Target, an archaeal Roadblock/LAMTOR2 domain-containing protein: MKPGEAIKIRGIIGAGIFDVSGRLITYSSKTLTPEQADSTAMLCGTVYNLIGSIASLYSRFCGLRMDPVRRIDIYSSDFAISLMCSSRGCAGIIYNVNEIGKEKVEELLEGMVESIE

Starting nanobody: QVQLVESGGGLVQAGGSLRLSCAASESDDSLKGMGWFRQAPGPEREFVATIFLSDGSTYYRNSVKGRFTISRDNAKNTVYLQMNNMKPEDTAVYYCAADWYFSYGDEDAAAYWGQGTQVTVSS

The two are predicted to dock like this:
């Protein structure tokens, strides 16, 4: 699934593919300009790398395997940013939490990550 | 409803230049951007360049940065792709696209497509 397909689903504000350094590769959005989308990808990449490092350290200290991180969600009252990464790259979705559920967003993220070449 | 017509394609020597034009038959105020994709024999269409109609900002595929320039006419219905220092790998059918969404690198955002114009770069 590509960002342009995901954006057509009710509740999806924006969708993008970025690399682990936070460089935006492709995106579609109803509202985010390219500058805003680039900034969002940088945020997502930074958060993924930081949380991944913490998860790796925590796994070593606590004996609970927390890495690799599968999914990161940033929730507010009305909107969320969710991301998922693989060895091939990362997918991110911005959505209205009142219009689409987190399980559907996970399904979309999985489809987008699988489409990364 | 909106028709996109490309022109300016043809044969060019490596290192040469071509300028593509894409004329829209009418305006559509809901459009966010216009741009170019290309398709070489075989694989999928690949993104080349986009210009955003709100502020004129541009975005390019990395392999064409510094060689290609997208621009638009102040009359607002025509976009251009100036292709300089062309290479054999630039050989493709070039398609104009107009988008309802803010997007780059995503062909699924396009609302309208042109019929395509062949560009061939000989060595």
């Amino acid at each position: 699934m590509k960002p342009g397909e995901a954006i057509k689903i009710r509740g999806i504000i924006g969708a993008g593919i970025f690399d682990v350094s936070g460089r935006l590769i492709t995106y579609s959005s109803k509202t985010l300009t390219p500058e805003q989308a680039d900034s969002t990808a940088m945020l997502c990449g930074t958060v993924y790398n930081l949380i991944g490092s913490i998860a790796s350290l925590y796994s070593r200290f606590c004996g609970l395997r927390m890495d690799p991180v599968r999914r990161i969600d940033i929730y507010s009252s009305d909107f969320a940013i969710s991301l998922m990464c693989s060895s091939r790259g990362c997918a991110g979705i911005i959505y209205n939490v009142n219009e689409i559920g987190k399980e559907k967003v996970e399904e979309l993220l999985e489809g987008m990550v699988e489409s990364i070449e | 409803q909106v028709q996109l017509v490309e022109s300016g394609g043809g044969l060019v020597q490596a290192g040469g230049s071509l300028r593509l034009s894409c004329a829209a038959s009418e305006s559509d105020d809901s459009l966010k951007g216009m741009g170019w994709f290309r398709q070489a024999p075989g694989p999928e269409r690949e993104f080349v360049a986009t210009i955003f109609l709100s502020d004129g900002s541009t975005y390019y595929r990395n392999s064409v940065k510094g060689r290609f320039t997208i621009s638009r006419d102040n009359a607002k219905n025509t976009v251009y792709l100036q292709m300089n220092n062309m290479k054999p790998e630039d050989t493709a059918v070039y398609y104009c696209a107009a988008d309802w969404y803010f997007s780059y690198g995503d062909e699924d955002a396009a609302a309208y497509w042109g019929q395509g114009t062949q560009v061939t770069v000989s060595s």

The site centres on a target strand, I25 to S29, and the loop after it, K30 to T33. Beside these lie helical P34 and D38 and the N-terminal region from K2 to K8. The nanobody engages mainly through CDR3, with help from CDR2.

All structures and binding effects here are computed, and none comes from experiment. Numbering is sequential along each chain, with no antibody scheme. Substitutions are always in the nanobody, and each design is compared with the parent, the best design so far.

## Design 1

Problem: CDR3's D106 touches target P3 and hydrogen-bonds to G4, T26 and S28, while D108 lies against target G4 and E5, its backbone bonding to K8. What follows from D106→G and D108→N?

Solution: The modelled interface deteriorates, and no reliable binding mode emerges. Glycine cannot make side-chain hydrogen bonds, a plausible cost, though D108→N may contribute.

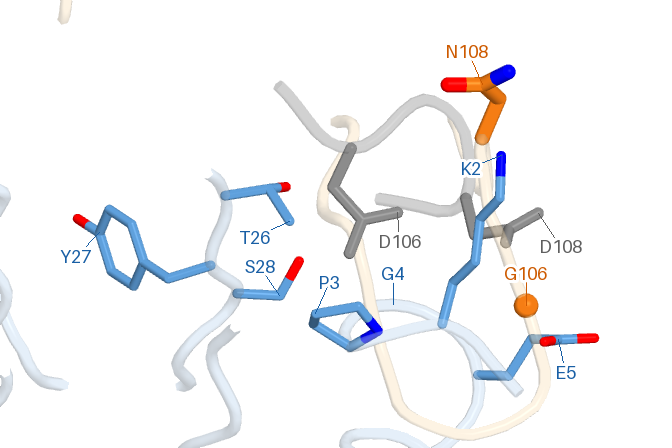
D106→G and D108→N overlaid on the parent's pose near target G4, E5 and S28, with old side chains gray, new ones orange and target residues blue. Throughout, dashed lines are the polar contacts of just the one model drawn; a bond that most other predictions lack is treated as absent in the text.

## Design 2

Problem: S103 in CDR3 hydrogen-bonds to target S28 and the Y27 backbone, and D106 also bonds to S28. How do S103→G and D106→S fare?

Solution: The pair is predicted to be damaging, leaving the nanobody's placement uncertain. Removing one hydroxyl and shortening the neighbouring acid probably weakens the network around target S28.

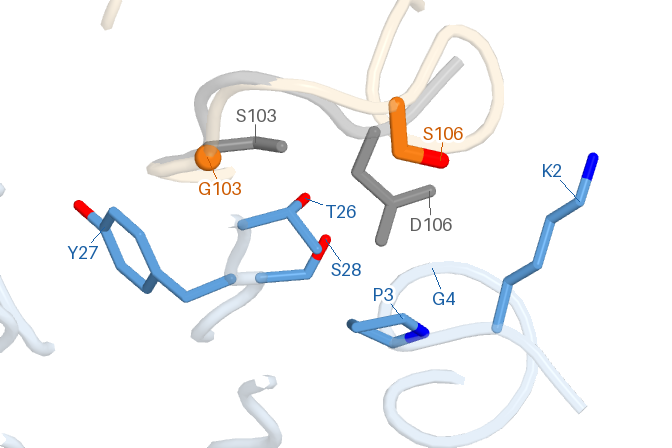
S103→G and D106→S near target G4, Y27 and S28.

## Design 3

Problem: In CDR3, Y101 contacts target I7, S29 and K30. Y104 touches target L24, Y27 and P34 and hydrogen-bonds to D38. What do Y101→I and Y104→F do?

Solution: The modelled interface improves greatly, and this becomes the parent. I101 keeps target I7 and K30. F104 gives up P34 and D38 but lies along target L24 to Y27, retaining its backbone bonds to T26 and Y27. Nearby, F52 gains target Y27, Y59 gains D38 and F102 gains P34, while D106 loses P3 and D108 loses G4. Less polar side chains may seat the loop better, but neither substitution can be credited alone.

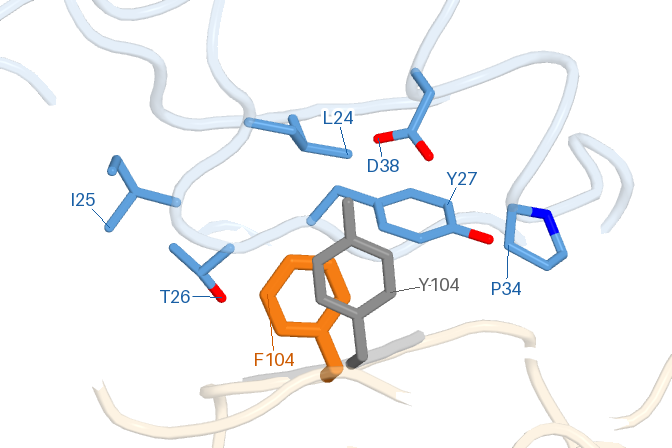
Y104→F among target L24 to Y27, P34 and D38.

## Design 4

Problem: S54 in CDR2 only grazes target P34, while D106 touches target K2 and bonds to G4 and S28. What is the effect of S54→I with D106→H?

Solution: Heavy damage is predicted, with no dependable pose. Histidine's larger, usually neutral ring may fit poorly where aspartate accepts hydrogen bonds.

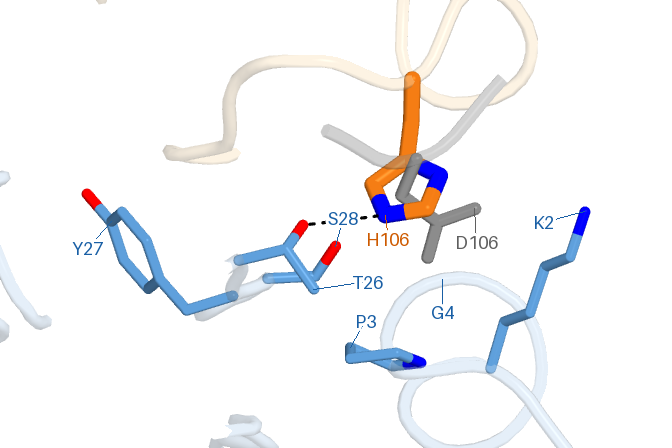
D106→H beside target K2, G4 and S28.

## Design 5

Problem: CDR2's F52 rests against target Y27 and P34, and I101 against target I7 and K30. What happens with F52→Y and I101→Y?

Solution: The modelled interface deteriorates sharply and its geometry becomes uncertain. The new hydroxyl at 52 may be awkward to bury, and tyrosine at 101, although present at the start, may suit the adjusted loop less well.

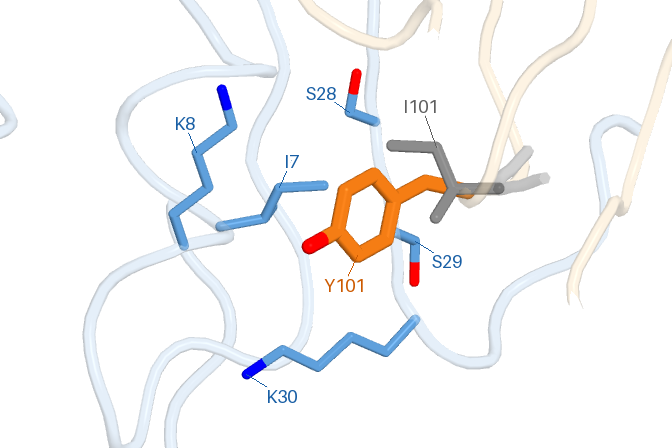
I101→Y near target I7, S29 and K30.

## Design 6

Problem: S103 and D106 share target S28 as a hydrogen-bond partner. How does the interface respond to S103→A and D106→N?

Solution: These changes are predicted to be very damaging, and the complex has no trustworthy arrangement. Both roughly preserve size, suggesting that the hydroxyl, the charge or both matter.

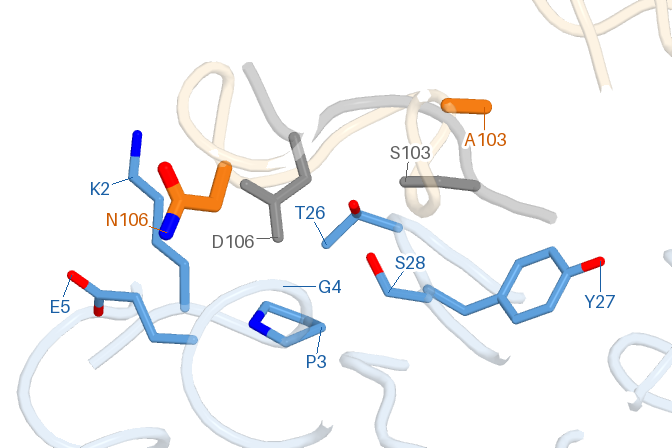
S103→A and D106→N overlaid on the parent's pose near target G4, Y27 and S28.

## Design 7

Problem: CDR3's F102 contacts target Y27 and T31 to P34, with a backbone bond to S29. S103 lies against target S28. What comes of F102→S and S103→M?

Solution: A steep deterioration leaves the model without a clear binding mode. Serine probably leaves the ring's space empty, while methionine brings bulk and no hydroxyl to a polar spot.

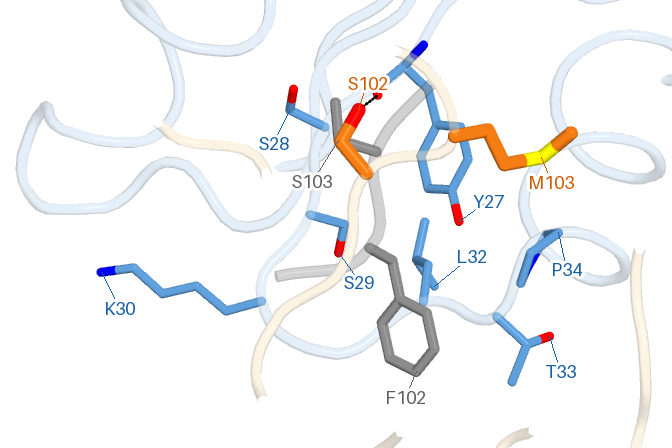
F102→S and S103→M beside target Y27, S28, L32 and P34.

## Design 8

Problem: F102 spans target Y27 and the following loop, and the backbone of G105 in CDR3 bonds to target T26. What do F102→L and G105→P bring?

Solution: The prediction is severe damage, with the docking unresolved. Proline lacks an amide hydrogen and restricts the backbone, so it may disrupt pairing with the strand. Leucine also offers less surface than phenylalanine.

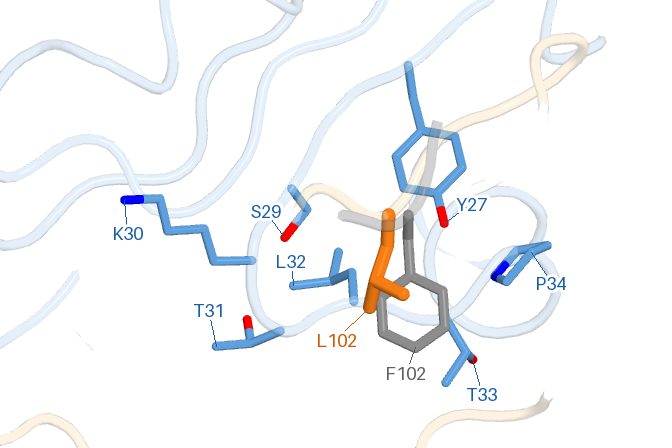
F102→L near target Y27 and T31 to P34.

## Design 9

Problem: F104 lines target L24 to Y27, and D108 sits near the like charge of target E5. What results from F104→Y and D108→N?

Solution: The modelled interface deteriorates markedly, and the nanobody cannot be placed with confidence. The restored hydroxyl may disturb the ring's fit along the strand, but D108→N, also present in design 1, could be responsible.

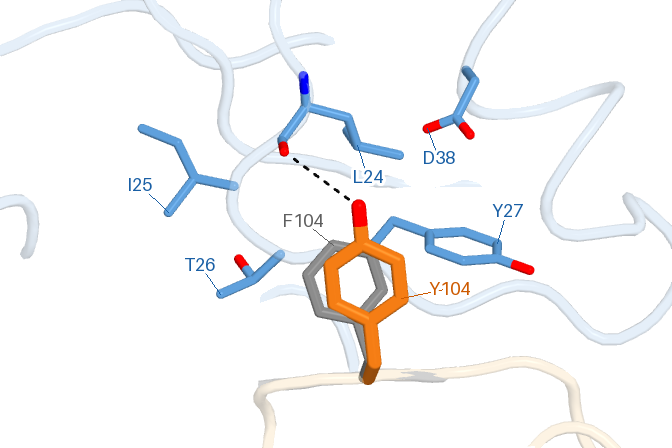
F104→Y beside target L24 to Y27 and D38.

## Design 10

Problem: S54 is at the fringe of target P34, and I101 meets target I7 and K30. How do S54→D and I101→R perform?

Solution: Together they are predicted to be highly damaging, yielding no convincing pose. Arginine puts a positive charge near target K30 and may cover I7 poorly. The aspartate's share is unknown.

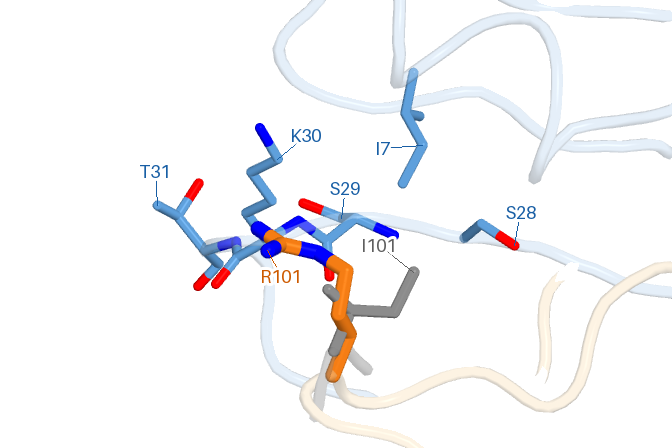
I101→R overlaid on the parent's pose near target I7 and K30.

## Design 11

Problem: CDR2's Y59 touches target P34 and D38 and hydrogen-bonds to the latter, while S54 hardly reaches P34. What follows from S54→T and Y59→A?

Solution: The modelled interface deteriorates badly, with no settled orientation. Alanine is too short to replace tyrosine's contacts, a likely cost, although threonine is not tested separately.

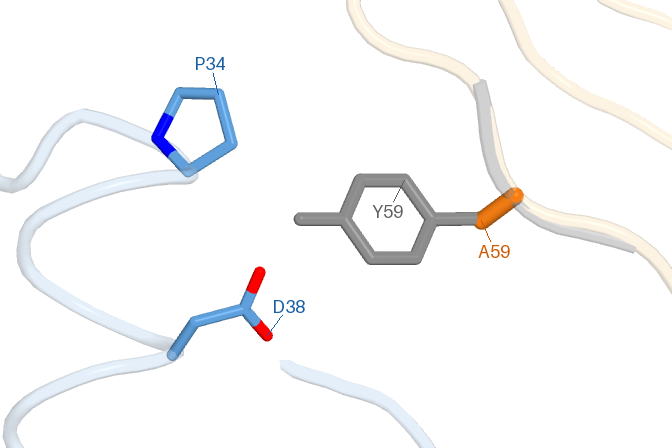
Y59→A overlaid on the parent's pose beside target P34 and D38.

## Design 12

Problem: Y59 bonds to target D38, and F102 covers target Y27 and T31 to P34. What is the effect of Y59→F with F102→L?

Solution: Major damage is predicted, and the binding geometry is unreliable. Both remain hydrophobic, but losing a hydrogen-bond donor and an aromatic ring together may be too costly.

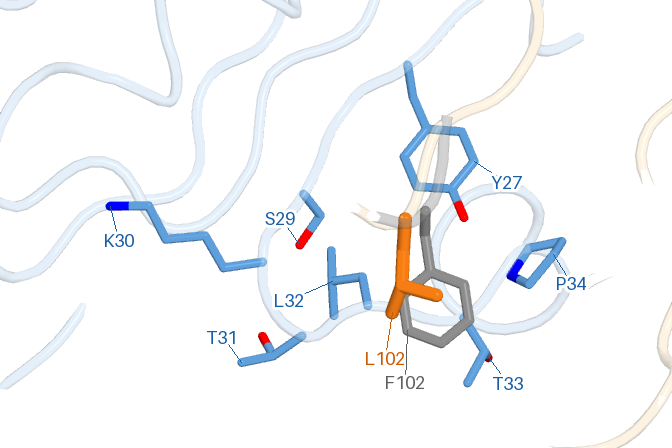
F102→L among target Y27, T31, L32 and P34.

## Design 13

Problem: Y59 contacts target P34 and D38, whereas CDR3's W100 has no lasting contact with the target. What do Y59→R and W100→L do?

Solution: The pair is predicted to be advantageous and is carried forward. R59 gives up target P34 but forms a salt bridge with D38, a plausible source of the gain. L100 makes no steady contact either, so any contribution is probably indirect.

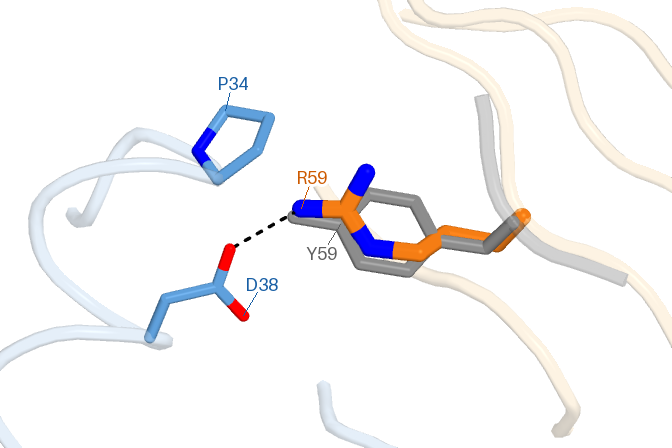
Y59→R beside target P34 and D38.

## Design 14

Problem: F52 leans on target Y27 and P34, and S103 bonds to target Y27 and S28. What happens with F52→G and S103→R?

Solution: The modelled interface deteriorates severely, leaving no credible pose. Glycine removes the ring, and arginine probably crowds the space serine occupies against the strand.

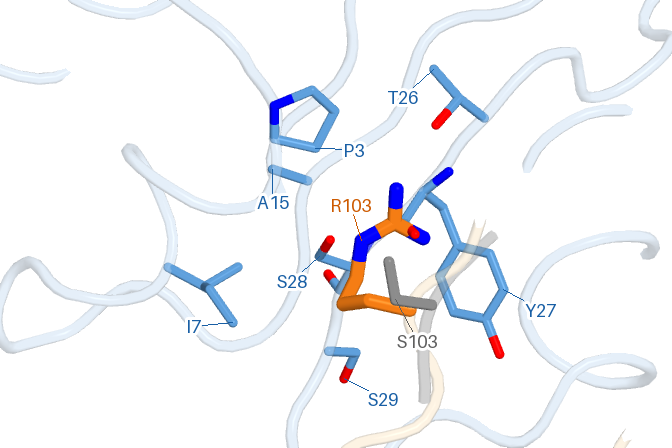
S103→R overlaid on the parent's pose near target I7, Y27 and S28.

## Design 15

Problem: R59 pairs with target D38, and F102 contacts target Y27 and T31 to P34. How do R59→Y and F102→N fare?

Solution: They are predicted to be strongly damaging, though a pose persists. Y59 regains its earlier contacts in place of the salt bridge. N102 keeps target Y27, L32 and the S29 bond and adds a bond to the L32 backbone, but loses T31, T33 and P34. Framework E44 also loses a salt bridge to target K2. The extra hydrogen bond apparently cannot offset these losses.

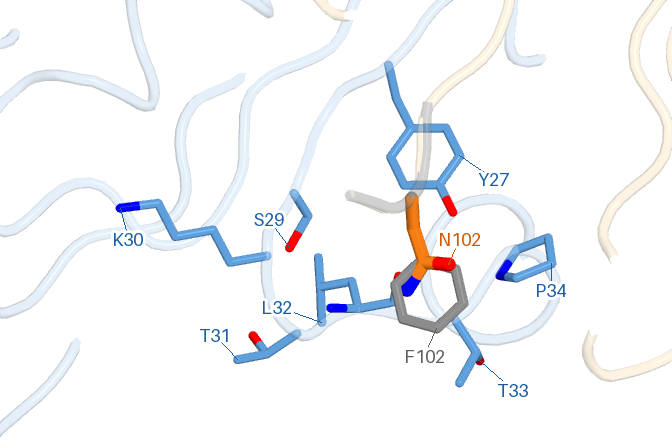
F102→N near target Y27, S29 and L32.

## Design 16

Problem: M34 in CDR1 makes no steady target contact, while D108 lies against the similarly charged target E5. What comes of M34→V and D108→T?

Solution: The modelled interface improves, making this the new parent. T108 touches target K2 and E5, V34 stays out of contact, and E44 loses its salt bridge to target K2. Relief of repulsion may help, but neutral asparagine appeared in two poorer designs, so threonine's shape or an indirect effect of V34 may matter too.

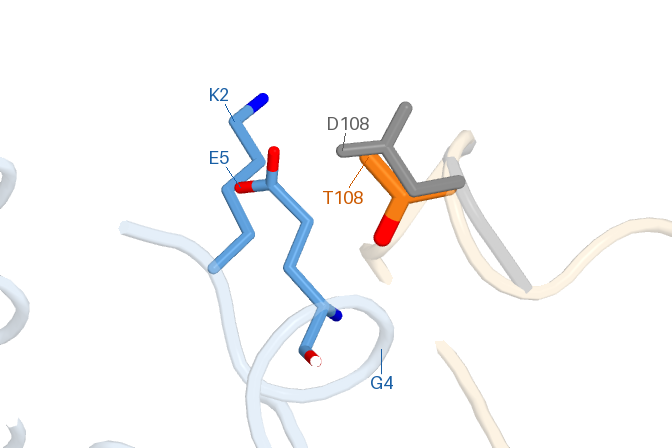
D108→T beside target K2, G4 and E5.

## Design 17

Problem: I101 touches target I7 and K30, and F102 reaches from target Y27 to P34. What results from I101→M and F102→L?

Solution: The combination is predicted to be damaging, and the parent stands. M101 keeps target I7 but loses K30. L102 retains target Y27, T31, L32 and the S29 bond but misses T33 and P34. Thinner coverage of the loop probably explains the decline.

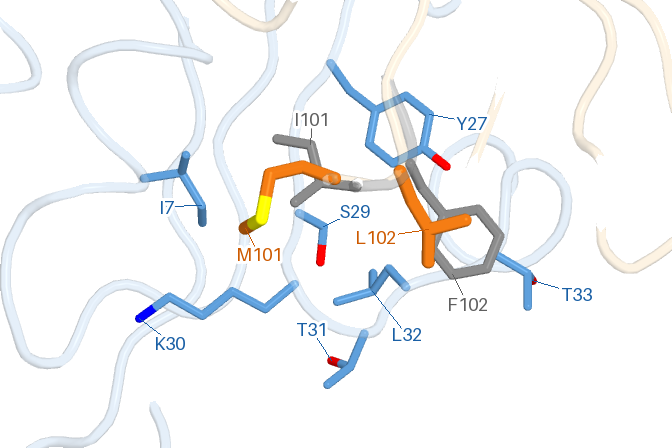
I101→M and F102→L near target I7, Y27 and K30 to T33.

## The resulting nanobody

The best overall is design 16: QVQLVESGGGLVQAGGSLRLSCAASESDDSLKGVGWFRQAPGPEREFVATIFLSDGSTRYRNSVKGRFTISRDNAKNTVYLQMNNMKPEDTAVYYCAADLIFSFGDETAAAYWGQGTQVTVSS

It carries M34→V, Y59→R, W100→L, Y101→I, Y104→F and D108→T. Its modelled interface is confident and greatly improved over the start.

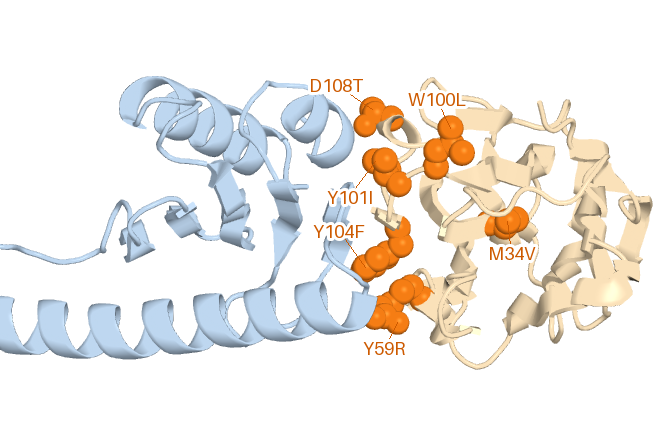
The final complex, with the target pale blue, the nanobody pale orange and side chains that differ from the start as orange spheres.

## What this target wants

The predictions favor a CDR3 whose backbone, at 102, 104 and 105, hydrogen-bonds to the target strand. They favor isoleucine at 101 against target I7 and K30, and phenylalanines at 102 across Y27 and T31 to P34, at 104 along L24 to Y27, and at 52 against Y27 and P34.

Among polar contacts, they favor keeping S103 and D106 for the bonds around target S28 and G4, E107 opposite target K2, arginine at 59 opposite target D38, and threonine at 108 beside target E5.

Designs fare worse in the models when they shrink 102, replace S103 or D106, put proline at 105 or arginine at 101, or remove the hydrogen-bond donor at 59. Because substitutions always come in pairs, each single-position preference remains an inference.